Binder mutations on the surface of a Paenibacillus thioredoxin

The surface covered by this 79-residue minibinder consisted of loops and short stretches of helix, with an exposed tryptophan and proline bordered by charged side chains. The target was a thiol-disulfide isomerase/thioredoxin from Paenibacillus. All structures and binding changes here were predicted by computation, not observed in experiments.

Target sequence: MNRIDNQQQFQDEIAQDKYTIMKFDATWCPDCKNLDRFIGDIVSEHKDKSFFAVDSEQFDTLAEKYDVRGIPSLLVFRNGQKLDHLHSKFAKTPTQIREYLNKLAVSSAGK

Starting binder: DEVDEEDFRIFDRFIRLFNEEGGEDFEDFFERLRRRLGGRISEDIIEEFRDESYFSTRRSFIRFLRRNGIIDLLREALQ

Predicted starting complex, target first:
Amino acid sequence: MNRIDNQQQFQDEIAQDKYTIMKFDATWCPDCKNLDRFIGDIVSEHKDKSFFAVDSEQFDTLAEKYDVRGIPSLLVFRNGQKLDHLHSKFAKTPTQIREYLNKLAVSSAGK
Amino acid sequence: DEVDEEDFRIFDRFIRLFNEEGGEDFEDFFERLRRRLGGRISEDIIEEFRDESYFSTRRSFIRFLRRNGIIDLLREALQ
């Protein structure tokens, strides 16, 4: 999963006319390390979407702006707008993440 | 700000030890803390954490720990 390196990149990626998923995380975060063990396979199942990791401490103004309260969180963007937010308490298992992302695909917003 | 450099150092040392020992997630972190501290962390604090996971930064998590007296307990345990 590619990481966001700067503010302009974040803005450019969320502006695309496709689903862009921003995973807010931090290197100290135990739940984030656990998620990293399995999320790669899930990302490969959703090639119609873009995925990026965002360090919530490096980009604390973005985390505040988009109401990131816990980590890891998955935030869904398209055309410059935040469309949805999977909070950290619901982002624990591969099943939870797969079902969430599949629901987005069923809505056809990614196509 | 209430969180100082010593609070960060205490937290960073303990989270590093937890990760080196193969800790899996935040609830495992609190369970291991509770065992290490002889139950001096009440289950009410752990339930508060589960219901109010409001930290995206070390500062906000350390503020939660400090408010609940946990930073002081960790300082004692690391000495």
């Amino acid at each position: 999963m590619n990481r966001i390196d700067n503010q302009q990149q974040f803005q450019d990626e969320i502006a695309q006319d496709k689903y862009t998923i921003m995973k807010f995380d931090a290197t100290w975060c135990p739940d984030c390390k656990n998620l990293d063990r399995f999320i790669g396979d899930i990302v490969s199942e959703h090639k119609d979407k873009s995925f990026f990791a965002v360090d919530s401490e490096q980009f604390d103004t973005l985390a505040e702006k988009y109401d990131v309260r816990g980590i890891p969180s998955l935030l869904v963007f398209r055309n410059g707008q935040k469309l949805d937010h999977l909070h950290s308490k619901f982002a624990k298992t591969p099943t939870q993440i797969r079902e969430y992302l599949n629901k987005l695909a069923v809505s056809s917003a990614g196509k | 700000d209430e969180v100082d450099e010593e609070d960060f150092r205490i937290f960073d040392r303990f989270i590093r030890l937890f990760n080196e020992e193969g800790g899996e997630d935040f609830e495992d972190f609190f369970e291991r803390l509770r065992r290490r501290l002889g139950g001096r962390i009440s289950e009410d604090i752990i339930e508060e954490f589960r219901d109010e996971s409001y930290f995206s930064t070390r500062r906000s998590f350390i503020r939660f720990l400090r408010r609940n007296g946990i930073i002081d307990l960790l300082r004692e345990a690391l000495q």

Each step was made on the best design so far and compared with it. Residues belong to the binder unless marked as the target's.

1. I15R+Y54F changed an isoleucine in helix 1 that rested on target P30 and a loop tyrosine lying against target R69. Due to the pair, the predicted interaction was severely undermined, and the binder could not be placed reliably. A charge against the nonpolar proline ring may have been the problem, though neither mutation was tested alone.

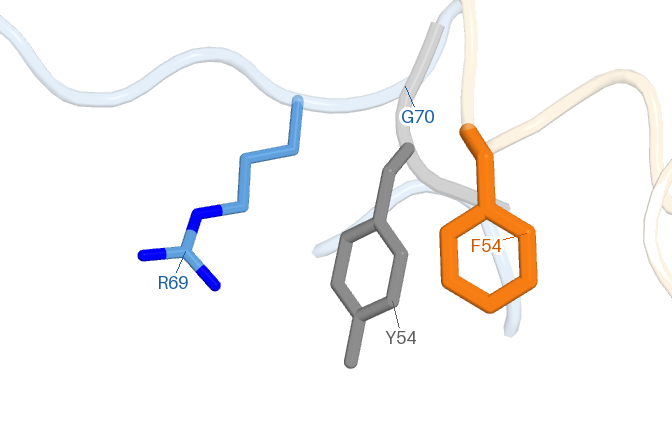
Y54F near target R69 and G70, with the old side chain gray, the new one orange and target residues blue. Throughout, dashed lines are the polar contacts of just the one model drawn; the text counts only contacts that most of the models share.

2. F26R replaced a helix 2 ring that covered target W28, C29, P30 and D31 while its backbone hydrogen-bonded to that aspartate. With it in place, the target was predicted to be engaged less well. No dependable binding mode emerged, probably because a flexible, charged chain was a poor substitute for a flat hydrophobic face.

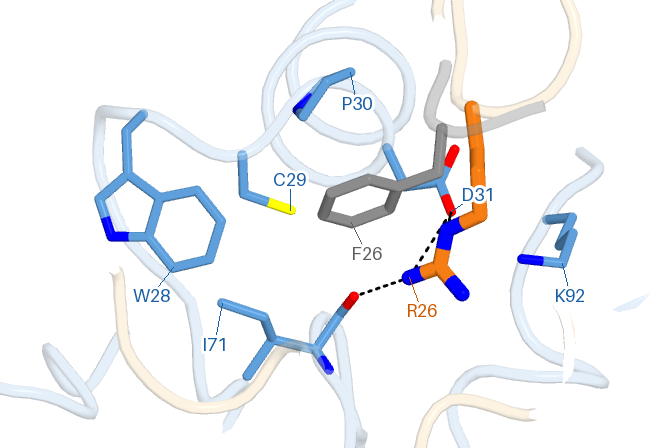
F26R beside target W28, C29, P30 and D31.

3. E24K+S56R altered two loop residues. E24 grazed target P30 and N34, while the binder's S56 hydrogen-bonded to target S56, V68 and R69. The mutant was classed as enhancing predicted affinity and was carried forward. R56 formed a salt bridge with target D60 and reached target A63, and K24 settled against target N34, although the backbone bonds from positions 55 and 56 to target R69 were lost. The new charge pair plausibly helped, but either mutation could have contributed.

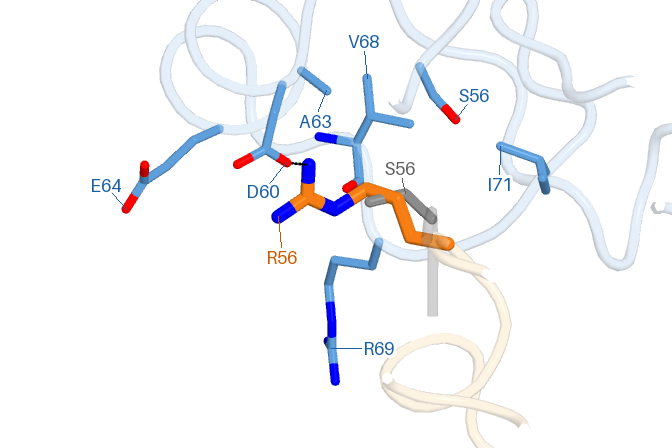
S56R with target S56, D60, A63, V68 and R69.

4. F55Y added a hydroxyl to a loop ring that only skimmed target W28, R69 and I71. The modelled interaction was essentially undisturbed, and F55 stayed. Tyrosine made the same faint contacts, suggesting that its hydroxyl found no useful partner.

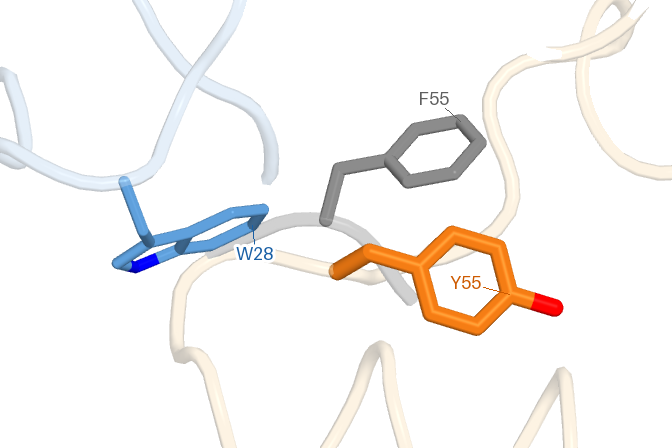
F55Y next to target W28.

5. F26R+D51H again replaced the ring spanning target W28 to D31, along with a helix 3 aspartate that had no lasting target contact. With both in place, predicted engagement was far worse than for the best design so far. The binder's placement was uncertain, and step 2 made F26R the likelier cause.

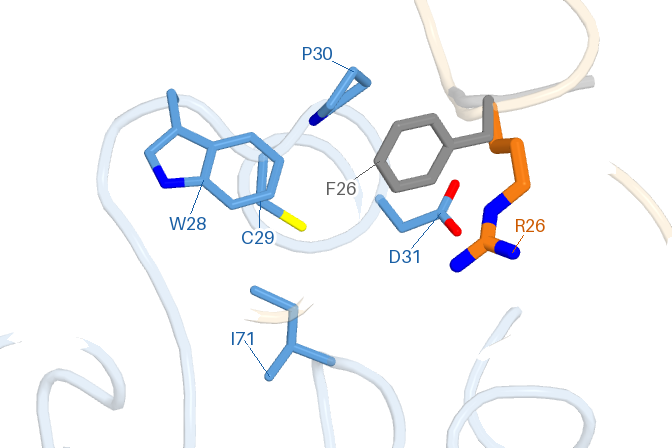
F26R among target W28, C29, P30, D31 and I71.

6. R56K+R58Y exchanged the arginine paired with target D60 and a helix 4 arginine that lay on target W28, its backbone bonded to target E57. This mutant was predicted to reduce affinity. Y58 kept those contacts, but K56 lost the salt bridge and its packing against target A63. F11 also left target W28, while F55 regained its backbone bond to target R69. Lysine's shorter reach may explain part of the decline.

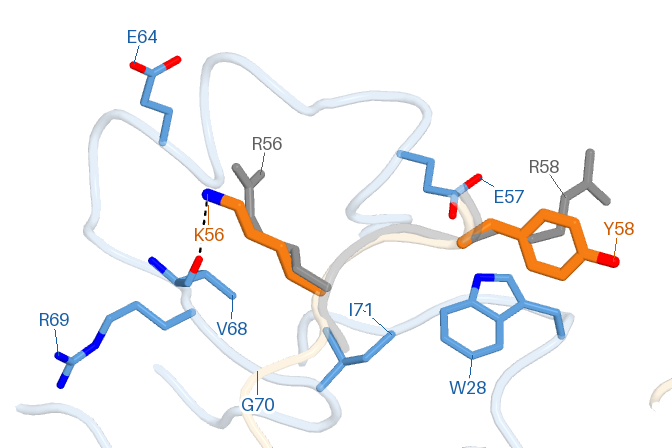
R56K+R58Y with target W28, E57, V68 and R69.

7. I15M+F18M put methionines at two helix 1 positions that pressed on target P30. Due to these mutations, the computed interaction was weakened. M15 still touched the proline but M18 did not, and N19 and K24 slipped off target K33 and N34, respectively. Flexible chains perhaps seated this edge less firmly than a branched chain and a ring.

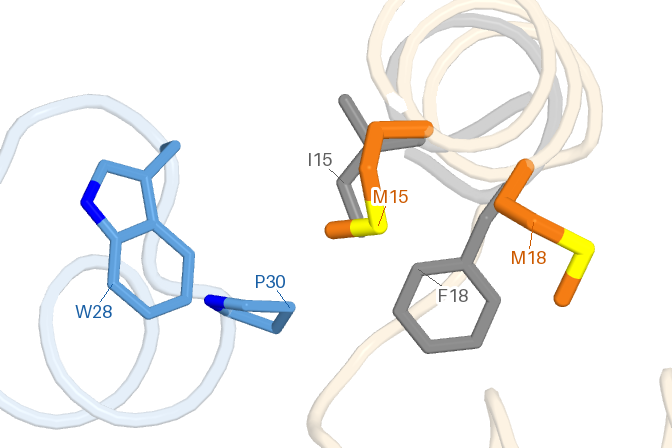
I15M+F18M beside target W28 and P30.

8. F11V shrank a helix 1 side chain that leaned on target W28. With valine there, the target was predicted to be engaged about as well as before, and F11 was retained. V11 made no steady contact and I15 came off target P30, so those contacts appeared dispensable here.

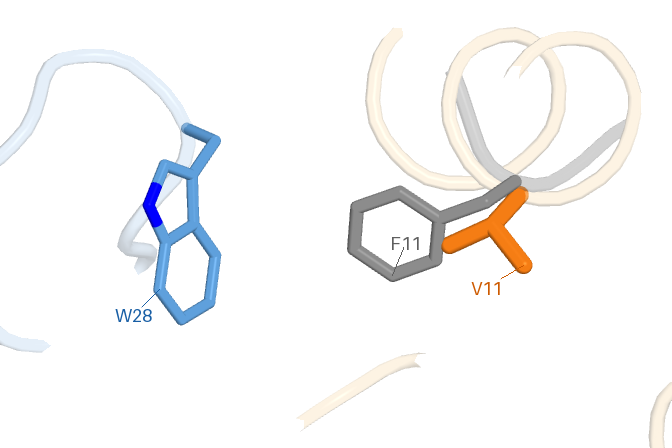
F11V near target W28.

9. F61R replaced another ring on target W28, this one in helix 4. The prediction classed it as strongly affinity-reducing, with no trustworthy bound arrangement. Arginine presumably brought an unsatisfied charge into the nonpolar packing around the tryptophan.

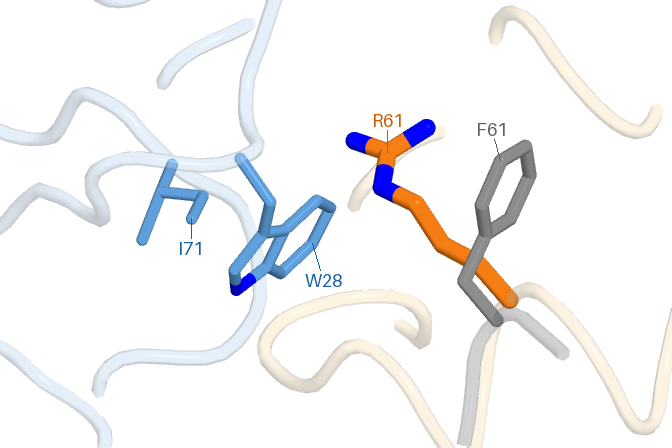
F61R with target W28 and I71.

10. D25A+R58K removed a loop carboxylate close to the like-charged target D31 and shortened the arginine on target W28. The pair badly undermined the predicted interaction and left the complex poorly defined. Any relief of repulsion seemed outweighed, perhaps because D25 shaped its loop or because lysine lacked arginine's flat group for covering a ring.

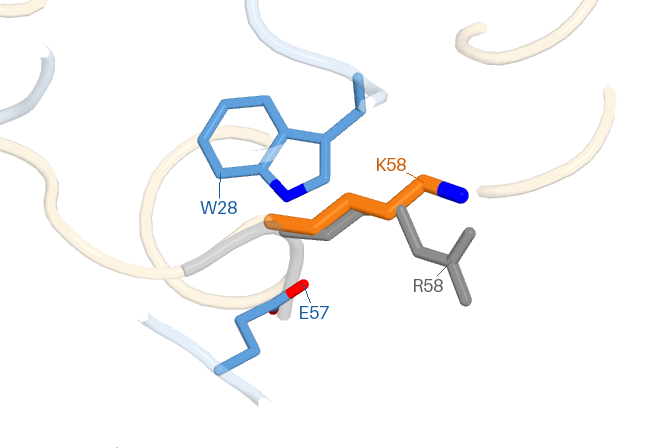
R58K beside target W28 and E57.

11. G23Y put a bulky ring on a loop glycine whose backbone hydrogen-bonded to target R37. With tyrosine in place, modelled engagement was far poorer, and no clear docking position was found. The loop may have needed glycine's small size or the unusual backbone angles it allows.

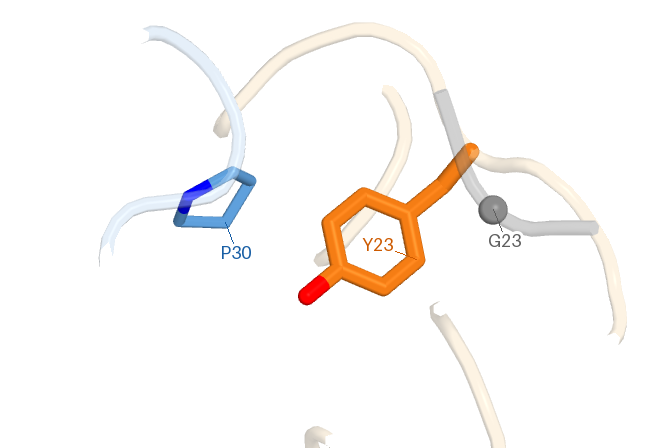
G23Y near target P30.

12. Y54E replaced a loop tyrosine that, in the best design so far, had no persistent target contact. This mutant was predicted to enhance affinity and was kept. E54 lay against target R69, where a negative side chain likely suited the positive arginine better than a neutral ring had.

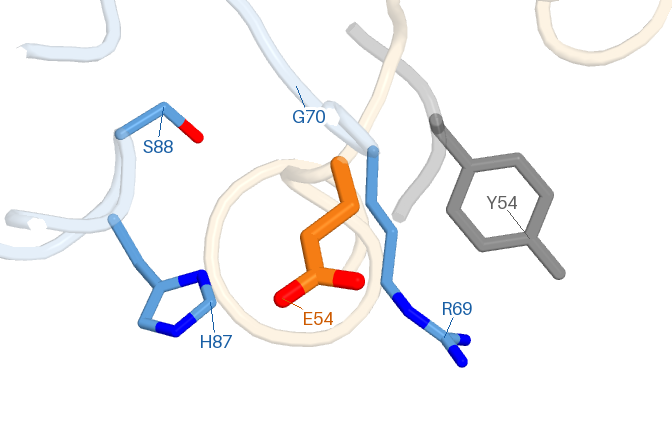
Y54E near target R69, G70, H87 and S88, with the old binder laid onto the new pose.

13. F55L+R56Y changed the phenylalanine whose backbone now bonded to target I71 and the arginine bridging to target D60. Due to the two mutations, the expected interaction was greatly weakened. Y56 still packed against target S56, A63 and V68, but lost the salt bridge and the hydrogen bonds to target V68 and R69. The L55 backbone switched to target R69, and K24 and E54 lost their contacts. Packing alone apparently could not replace arginine's polar bonds, though L55 may have shared the blame.

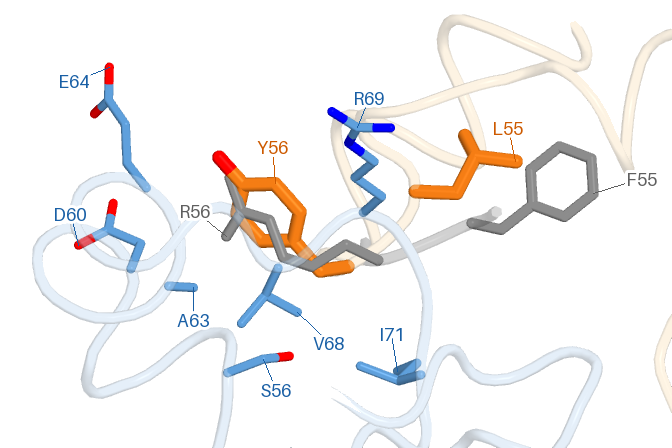
F55L+R56Y with target S56, D60, A63, V68, R69 and I71.

14. F49L trimmed a helix 3 residue with no regular target contact. With leucine in place, the target was predicted to be held far less well. L49 made no steady contact either, and only the packing of E54 on target R69 disappeared. The contacts hardly explained so large a drop; F49 may have supported the binder's own fold.

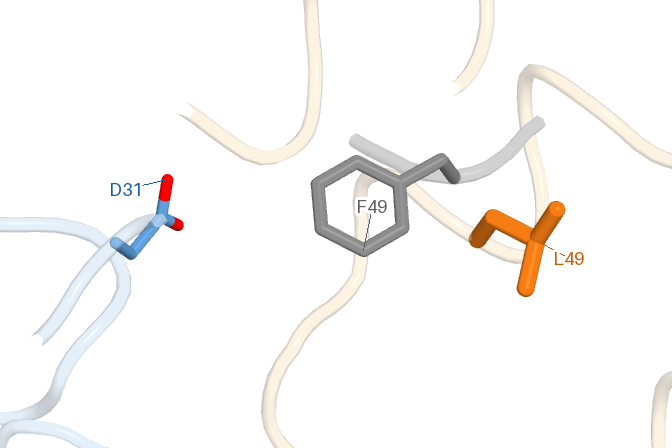
F49L with target D31.

15. I15W+K24Q enlarged the isoleucine on target P30 and neutralized the lysine that touched target N34 and bonded through its backbone to target R37. The computed verdict was a large loss of affinity. W15 spread across target W28, C29 and P30, while Q24 traded the lysine's contacts for packing on target R37. The bulky ring may have shifted the binder, or the lysine may have been missed.

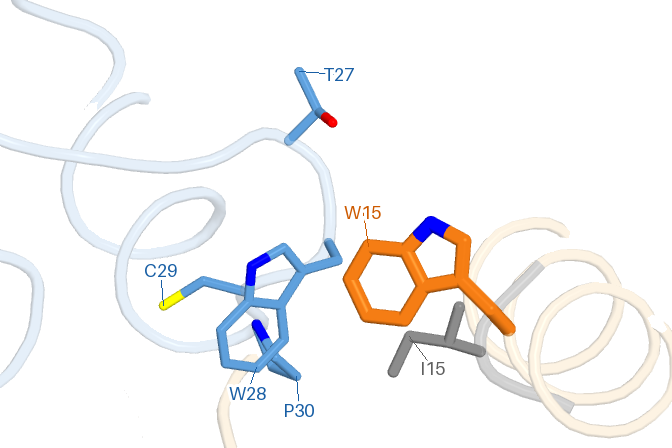
I15W against target T27, W28, C29 and P30.

16. D25E+R56M lengthened the acid beside target D31 and took away the charge paired with target D60. Together they sharply undermined the modelled interaction, leaving no reliable complex to inspect. Methionine's inability to form a salt bridge fitted steps 6 and 13, but E25 could also have worsened the repulsion.

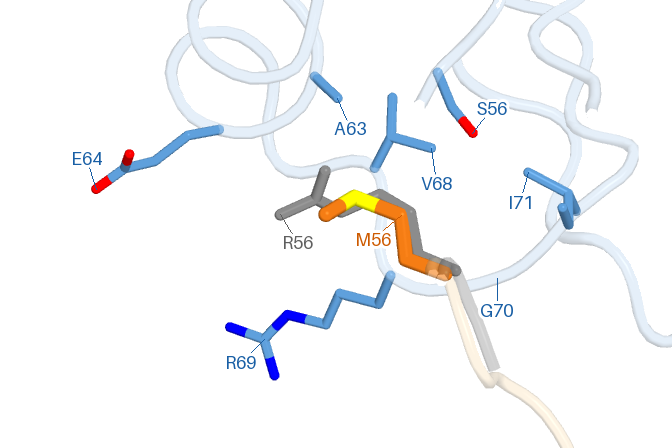
R56M among target S56, A63, E64, V68 and R69.

17. L17E+S53D changed a helix 1 leucine without stable target contacts and a loop serine whose backbone bonded to target S88. With both in place, the target was predicted to be engaged better, and both were kept. D53 preserved that bond, added hydrogen bonds to target S88 and the backbone of target K89, and formed a salt bridge with target K92. E17 stayed off the target, so D53 was the likelier contributor, though it was not isolated.

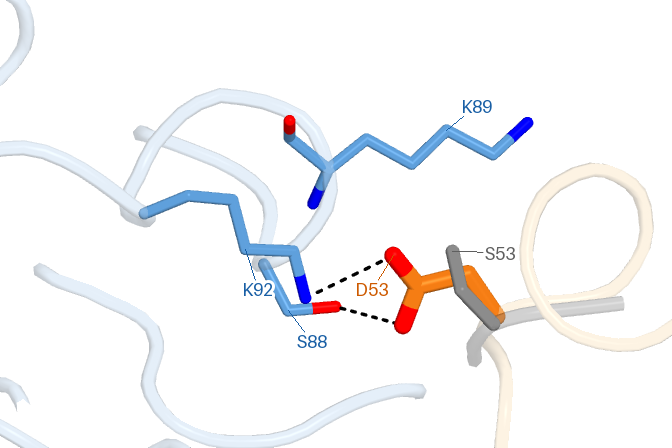
S53D with target S88, K89 and K92.

18. D53Q+R58D neutralized the aspartate held by target S88, K89 and K92 and reversed the charge lying on target W28. The mutant fell in the strongly affinity-reducing class, as predicted by the model. Q53 merely brushed target S88 and K92, while D58 kept its contacts but sat near the like-charged target E57. E54 and F55 also lost their bonds to target R69, and F26 left target C29. Lost attraction and added repulsion probably acted together.

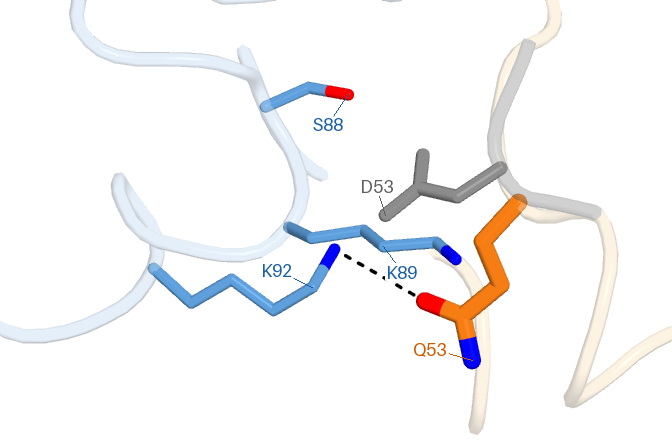
D53Q beside target S88, K89 and K92.

The best design overall came from step 17. It carried L17E+E24K+S53D+Y54E+S56R, had a confidently modelled interface, and was predicted to bind far better than the start.

Final binder: DEVDEEDFRIFDRFIREFNEEGGKDFEDFFERLRRRLGGRISEDIIEEFRDEDEFRTRRSFIRFLRRNGIIDLLREALQ

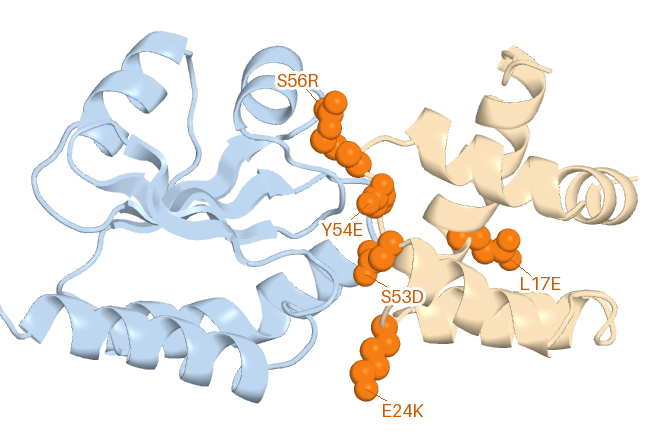
The whole final complex, with the target pale blue, the binder pale orange and side chains that differ from the start as orange spheres.

The predictions favored a hydrophobic cover over target W28 and P30, built from F26 and F61 with I15 and F18 alongside, and with R58 also lying on the tryptophan. Around it they favored complementary charges: arginine at 56 for target D60, aspartate at 53 for target K92, and glutamate at 54, which ended up salt-bridged to target R69. G23 and K24 held the edge at target N34 and R37. Several of these preferences rested on paired mutations, so they remained tentative.

Valine at 11 and tyrosine at 55 were tolerated without predicted gain. The clearest things to avoid were arginine at 26 or 61, a bulky residue at 23, and trimming F49. Paired mutations also argued against replacing R56, R58 or I15, and neither variant that changed D25 fared well, despite its closeness to target D31.